Q: The target is a RelE/StbE family addiction module toxin from Bacteroidales.

Target sequence: MIRLPFFVYCLPLLQDNKYSSSFPACFFSFVQGFLSVEQIRKIRTYGGYFEAFMETLTEKEQDKIQYGLLLLKTQEKVTKKFVKSIKDGIFELRTEYGGNIYRVFFIFDEGHIVVLFNGFQKKTQKTPTVEIEKAIKIKEEYYARKQQSISGL

Starting binder: MDIEEFLSENFFEIMDEIMDDDDGDFDDSEYEEDLNRFLDRLRKRARESDDSEFRLDIQLNIIKIKLAFKLFLRLIKLAQEAERKRKQ

Predicted structure:
């Protein structure tokens, strides 16, 4: 669902480098199509786990994870290249950069909310049991806290 | 097939290709510096907020803008190459 009518008019102007002054206007119109992509899910974090993991990563590694989140936010179906079911309603977001494998555990809450939990670098082919057990405990905390705050929100 | 139709039909395949190419979409143009200044303004707004959802939304918008920039540059290069071939 991308609307690029302005870009079609920009291509002749940009094909010859002598029209490079058109670049900013053409680019901002082009980016508007990306900013207007319909969002079908909300993404939230819980407990600071995701943020702490992201702080261990470089900008390029973070970009790969953010792209996977963009797919979750905008796509009704996300392929197994990016998302896999693990157990007990826990899913993993799958990314790779520079030969290194990164995973982020999350859940779907209320059907359309993605709640991000722990992330880790996968150093073997098998997902570490410790990280799965951590995600299960985080999920239990999340629902316990959510139930305690029902009266206020 | 025109370019708009091609992009509409192949958008996520193209985006996946761009994200998989760790080394392919480099740009030494002056526009990268201008883009980075704009993105730094967004990063500053995120750092000034205590709202974790707002901060995440800013980061997702940053990735959208970076992807748009990479695709935009690739499409310009493809158009320039096609024009050179016609002049041969």

All structures and binding outcomes here are computed predictions, not measurements.

The binder's K77, in helix 3, has no steady target contact. If the design acquires K77D, which way does binding move?

A: Downward, the prediction says, so the starting design remains the running best. D77 forms a salt bridge with target K18, but binder I76 loses target F23 and binder A79 loses target Q15. Those losses may outweigh the new charge pair.

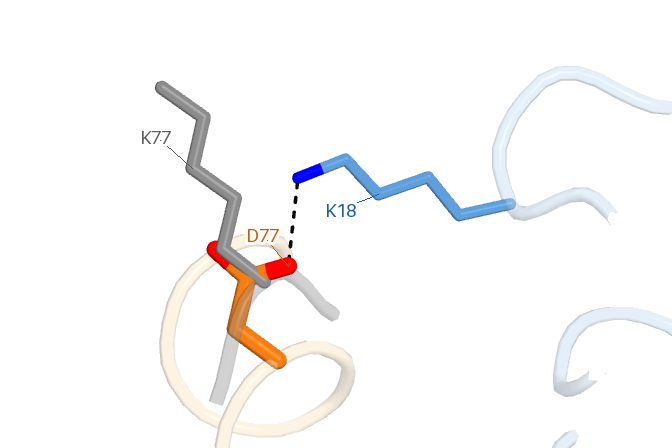
K77D, with the old side chain gray, the new one orange and target K18 blue. Each close-up shows one of several predicted models, with close polar atoms joined by dashes; only those that persist from model to model count as bonds in the text.

Q: Binder L67, in helix 3, rests against target Y67. Does the L67T variant bind less or more avidly than the running best?

A: Far less avidly, as modelled, and no reliable bound arrangement emerges. Threonine is shorter and more polar, so it probably cannot replace leucine against the aromatic ring.

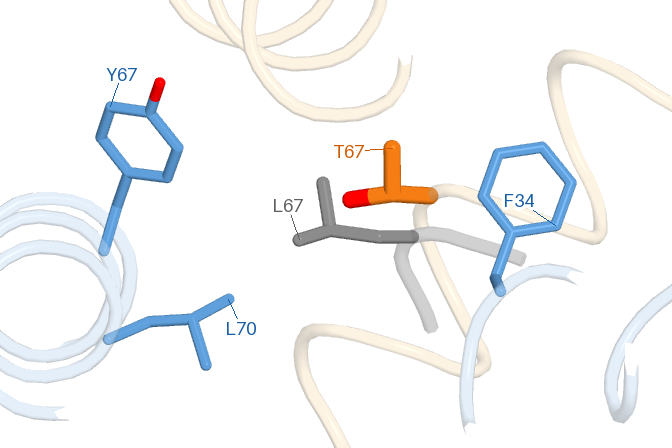
L67T beside target F34, Y67 and L70.

Q: Binder D27 sits in a loop without a steady partner, while K64 in helix 3 lies against target F34, L35 and L70. Does binding rise after D27E+K64M?

A: Yes, it is predicted to rise, and this becomes the running best. E27 still has no lasting contact, and M64 keeps the lysine's neighbors. Methionine plausibly fills this greasy site without burying a charge, though neither swap is tested alone.

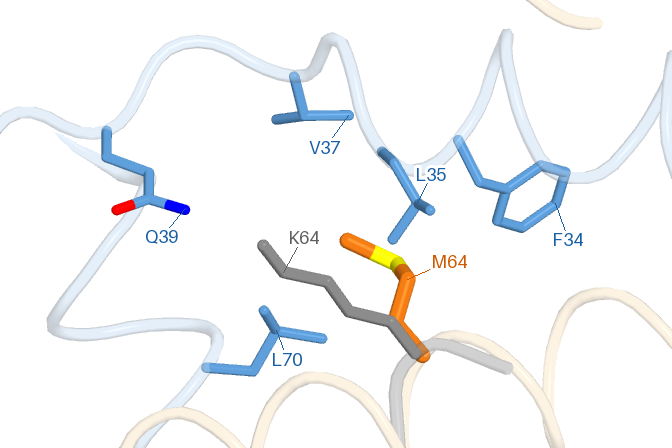
K64M among target F34, L35, V37, Q39 and L70.

Q: Binder loop residue D28 grazes target Y19. Y31, in helix 2, hydrogen-bonds to the backbone of target Y19 and S20 and touches Y19, F23 and P24. Is D28E+Y31E a stronger binder or a weaker one?

A: A weaker one, by prediction. E28 has no steady partner, and E31 only touches target Y19. Losing the tyrosine's ring and hydrogen bonds is a likely cause, though D28E may contribute.

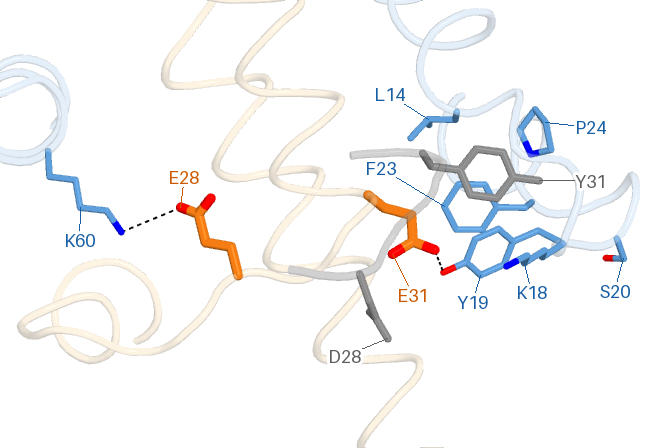
D28E+Y31E with target residues including Y19, S20, F23 and P24.

Q: Binder L71, in helix 3, meets target F30 and F34. Is L71W worth it?

A: Probably not; binding is predicted to fall sharply. W71 keeps both phenylalanines and reaches target L4, but binder M19 loses target D63 and binder Y31 stops resting on target Y19. The bulky ring may crowd a site that leucine already fits, shifting the rest of the binder.

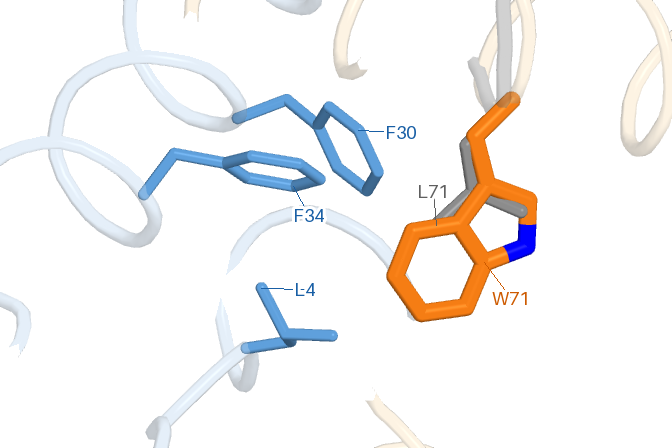
L71W against target L4, F30 and F34.

Q: In binder helix 3, E53 forms salt bridges with target K42 and R44, and Q59 brushes target Q66. True or false: E53R+Q59R favors binding.

A: False; it is expected to disfavor binding. R59 gains salt bridges to target E59 and D63 and a hydrogen bond to Q62, but R53 puts a positive charge beside target R44. Binder D16 also loses target Y67, and binder K66 loses its bridge to target E59. Repulsion and these losses may outweigh the gains.

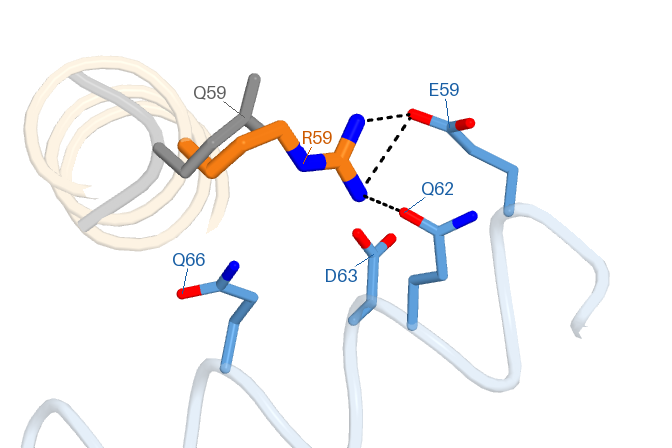
Q59R near target E59, Q62, D63 and Q66.

Q: Binder Y31 engages target Y19, S20, F23 and P24, and I76 in helix 3 touches target L14, K18 and F23. Where would Y31E+I76V move binding?

A: Downward, according to the model. E31 retains only target Y19, and V76 only target L14. Both let go of target F23, which suggests that covering this ring matters, although their effects cannot be separated.

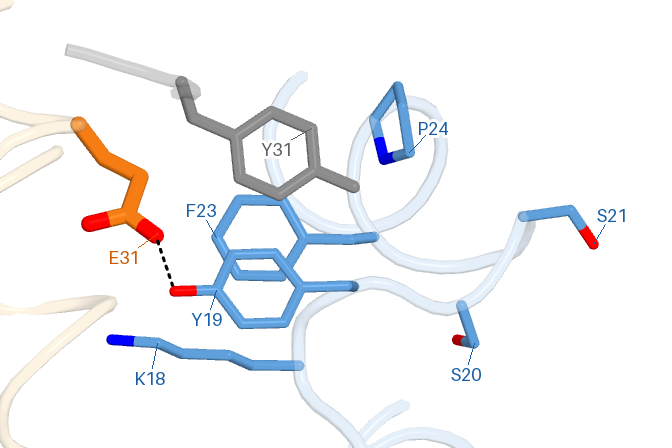
Y31E beside target K18, Y19, S20, S21, F23 and P24.

Q: In binder helix 3, I63 leans on target D63 and Q66, and M64 on target F34, L35 and L70. Does I63N+M64L bind less or more avidly?

A: Much less avidly, in the prediction. The binder cannot be placed with confidence, so there are no new contacts to interpret. Trading isoleucine for polar asparagine is the more drastic change and the likelier cause, but branched leucine might also fit poorly at 64.

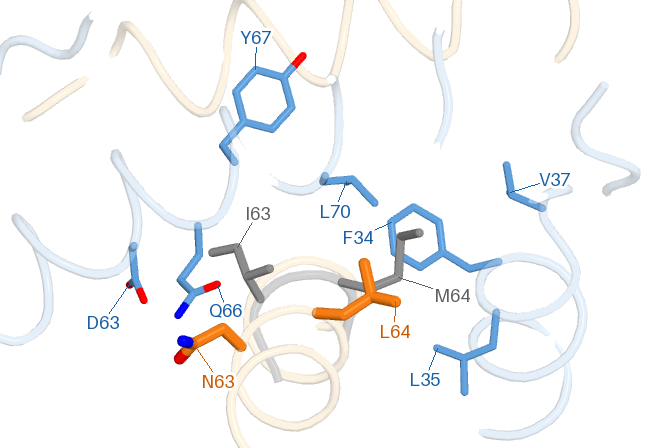
I63N+M64L with target F34, L35, V37, D63, Q66, Y67 and L70.

Q: Also in binder helix 3, A68 nestles against target F30 and F34, and E83 skims target Q15. Does binding rise after A68S+E83R?

A: No, predicted binding stays about flat, and neither swap is kept. S68 holds target F30 but loses F34, while R83 lies along target Q15 and forms a salt bridge with target D16. A loss and a gain may cancel, or both may matter little.

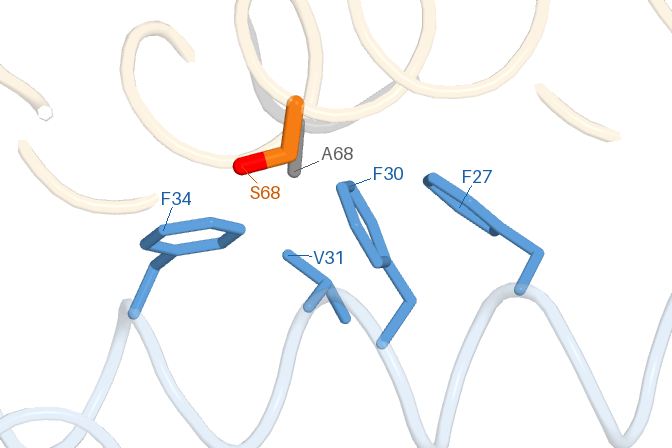
A68S among target F27, F30, V31 and F34.

Q: Binder F12, in helix 1, contacts target L71 and Q75. Which describes F12H, stronger or weaker?

A: Weaker, as computed. H12 hydrogen-bonds to target Q75 but gives up target L71. The polar bond apparently does not repay the lost hydrophobic contact.

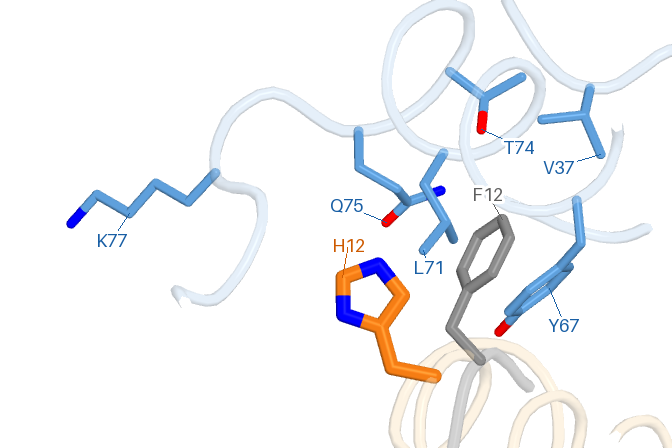
F12H near target V37, Y67, L71, T74, Q75 and K77.

Q: Binder loop residue D22 lightly touches target Y97, and Q80 in helix 3 rests on target Q15. Is D22M+Q80S worth making?

A: Probably not; a drop in binding is predicted. M22 only grazes target D63, S80 hardly reaches target Q15, and binder L60 loses target K73. Serine may be too short, and methionine finds little to bury itself against; either could be responsible.

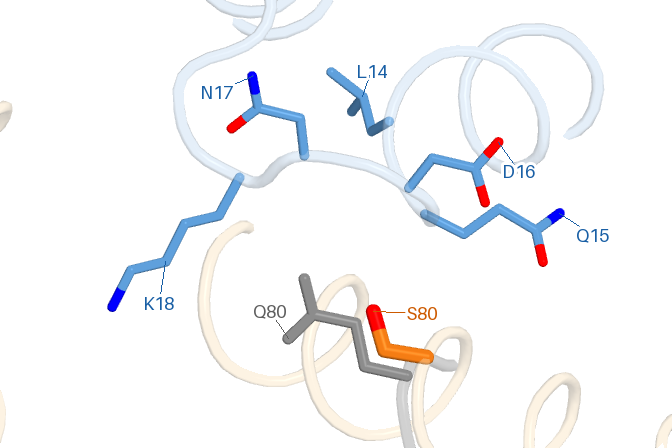
Q80S beside target L14, Q15, D16, N17 and K18.

Q: Binder F12 touches target L71 and Q75, and A68 touches target F30 and F34. True or false: F12M+A68I favors binding.

A: False; modelled binding weakens. M12 keeps the same partners and I68 adds target V31, yet binder M15, M19 and L60 lose target F34, D63 and K73, respectively. Isoleucine may wedge the surfaces apart, or methionine may be a poor substitute for a flat ring.

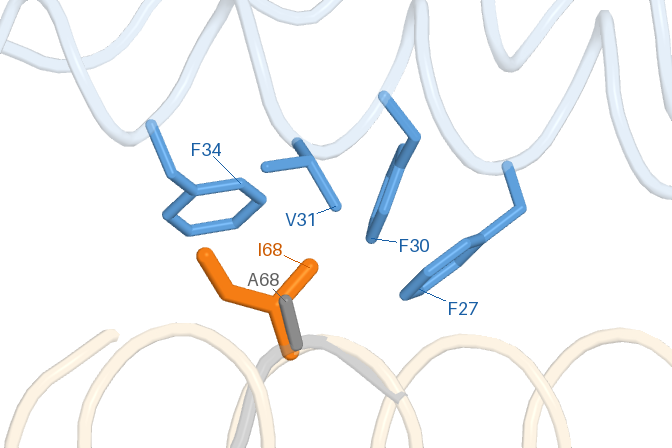
A68I among target F27, F30, V31 and F34.

Q: Suppose binder F12, still against target L71 and Q75, takes the swap F12W. Which way does binding move?

A: Upward, by prediction, so F12W joins D27E+K64M in the running best. W12 keeps both partners and adds target V37, L70 and T74. Binder L60 also gains target L70, and binder I63 gains target Y67. The broader ring probably covers this largely nonpolar patch more fully.

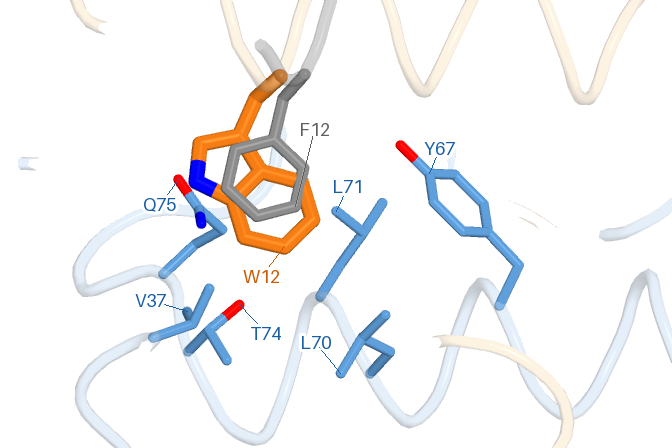
F12W with target V37, Y67, L70, L71, T74 and Q75.

Q: Binder D34, in helix 2, has no steady partner, and E53 forms a salt bridge with target R44. Does D34P+E53D bind less or more avidly?

A: Less avidly, the model indicates. D53 keeps the bridge and P34 stays unengaged, so the local contacts do not explain it. Proline may distort helix 2, which could account for binder L7, L60 and I63 losing target L4, L70 and Y67, respectively.

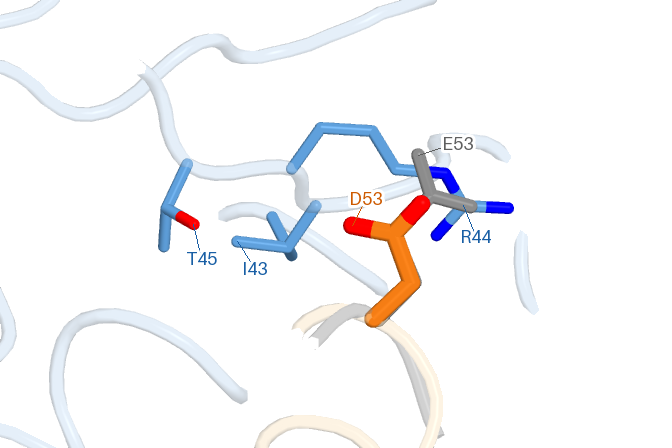
E53D beside target I43, R44 and T45.

Q: Binder W12 spans target V37, L70, L71, T74 and Q75, and A68 meets target F30 and F34. Does binding rise after W12F+A68K?

A: No, it is predicted to fall. F12 keeps those neighbors here, though with a smaller ring, while K68 leaves target F30 and lies against V31, F34 and L35. Undoing the tryptophan swap and putting a charge among nonpolar residues may both cost something.

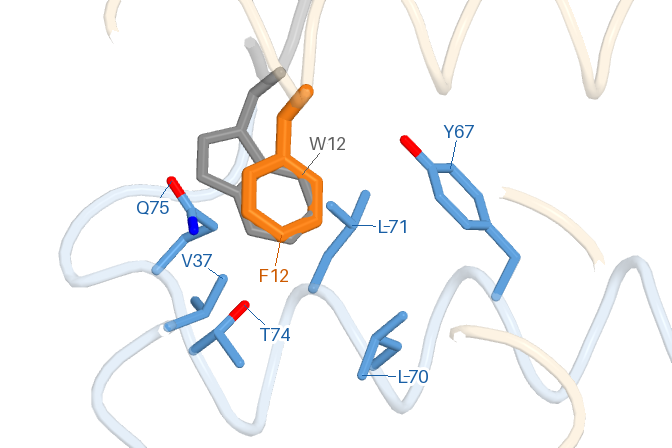
W12F with target V37, Y67, L70, L71, T74 and Q75.

Q: Binder Q59 makes only glancing contact with target Q66. Is Q59M a stronger binder or a weaker one?

A: Neither; predicted binding is about equal, and the swap is not kept. M59 also just brushes target Q66, so the added hydrophobicity probably has little surface to act on.

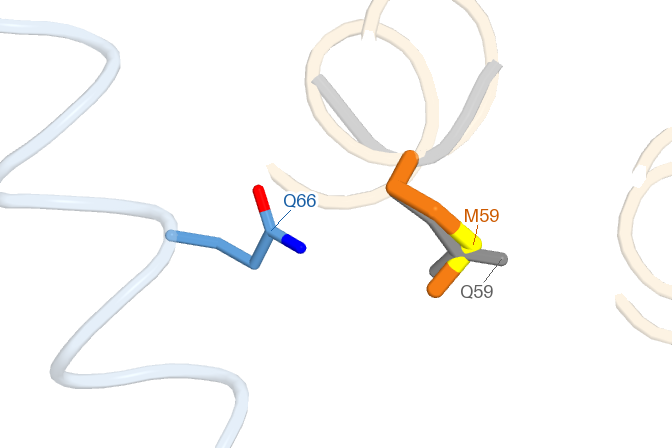
Q59M near target Q66.

Q: Binder L35, in helix 2, sits on target F27, and A68 on target F30 and F34. Is L35Y+A68S worthwhile?

A: Probably not; binding is expected to decline. Y35 only skims target F23 and F27, and S68 again loses target F34. Binder L71 loses that ring too, and binder F72 loses target F7. The aromatic cluster seems less well covered, though neither swap can be singled out.

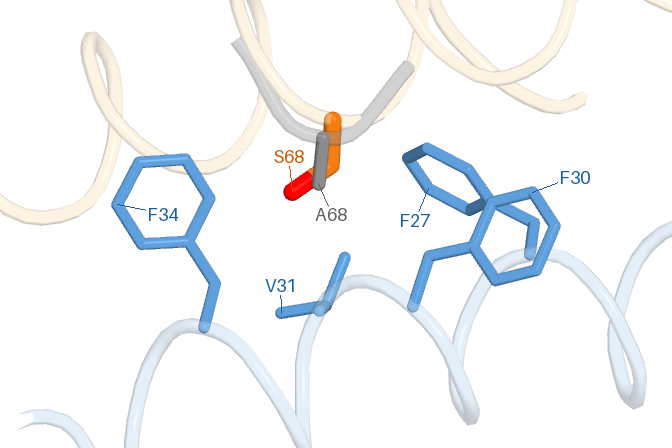
A68S beside target F27, F30, V31 and F34.

Q: Binder F38, in helix 2, makes no lasting target contact. True or false: F38L favors binding.

A: False; computed binding is essentially unaffected, and the running best stands. L38 picks up target F28, while binder L73 loses target F23 and binder E53 sits less closely against target R44. The exchange appears roughly even.

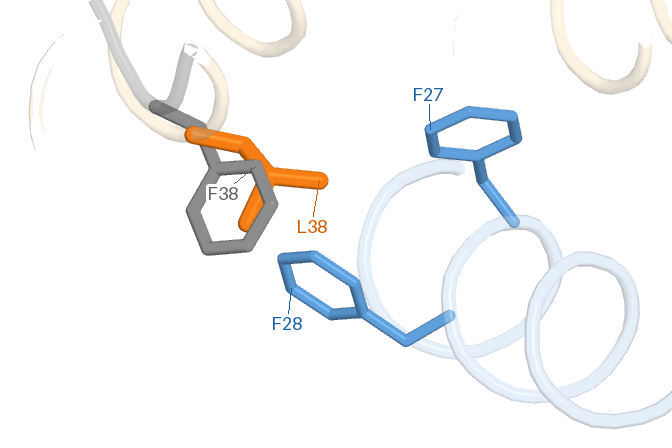
F38L near target F27 and F28.

Q: Which design comes out best overall?

A: The one carrying F12W+D27E+K64M. It is predicted to bind far better than the start, with a confidently modelled interface.

Final binder: MDIEEFLSENFWEIMDEIMDDDDGDFEDSEYEEDLNRFLDRLRKRARESDDSEFRLDIQLNIIMIKLAFKLFLRLIKLAQEAERKRKQ

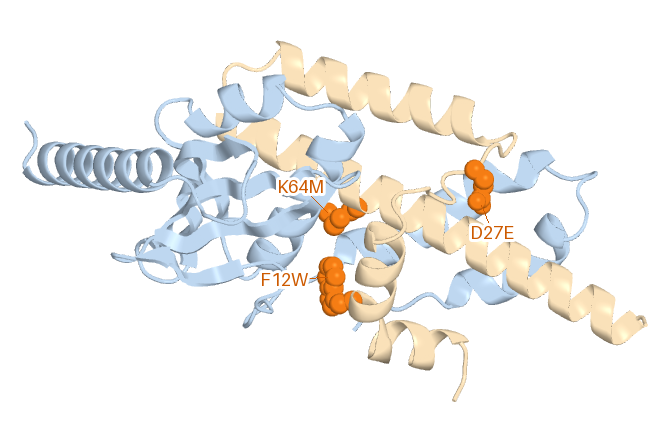
The final complex, with the target pale blue, the binder pale orange and the side chains changed by F12W+D27E+K64M as orange spheres.

Q: What does this target want from a binder?

A: The predictions favor a well-fitted hydrophobic face centered on binder helix 3. Its L60, I63 and L67 follow the target helix around Q66, Y67 and L70, while binder M64, A68, F69, L71, F72 and I76 cover the stretch bearing target F23, F27, F30 and F34. Leucine is strongly preferred to threonine at 67 and to tryptophan at 71. Methionine appears to suit 64 and small alanine 68, though that evidence comes from paired swaps.

On the binder's other helices, the predictions favor a large aromatic at 12, with tryptophan the best tried, and support keeping Y31 for its ring and its hydrogen bonding to the target backbone. Around the edge, they favor retaining complementary charges, such as binder E53 opposite target R44.

They argue against polar or oversized residues in the hydrophobic center and, more tentatively, against like charges side by side or proline within a helix. An extra salt bridge or hydrogen bond brings no predicted gain in these trials when existing nonpolar contacts are lost along with it.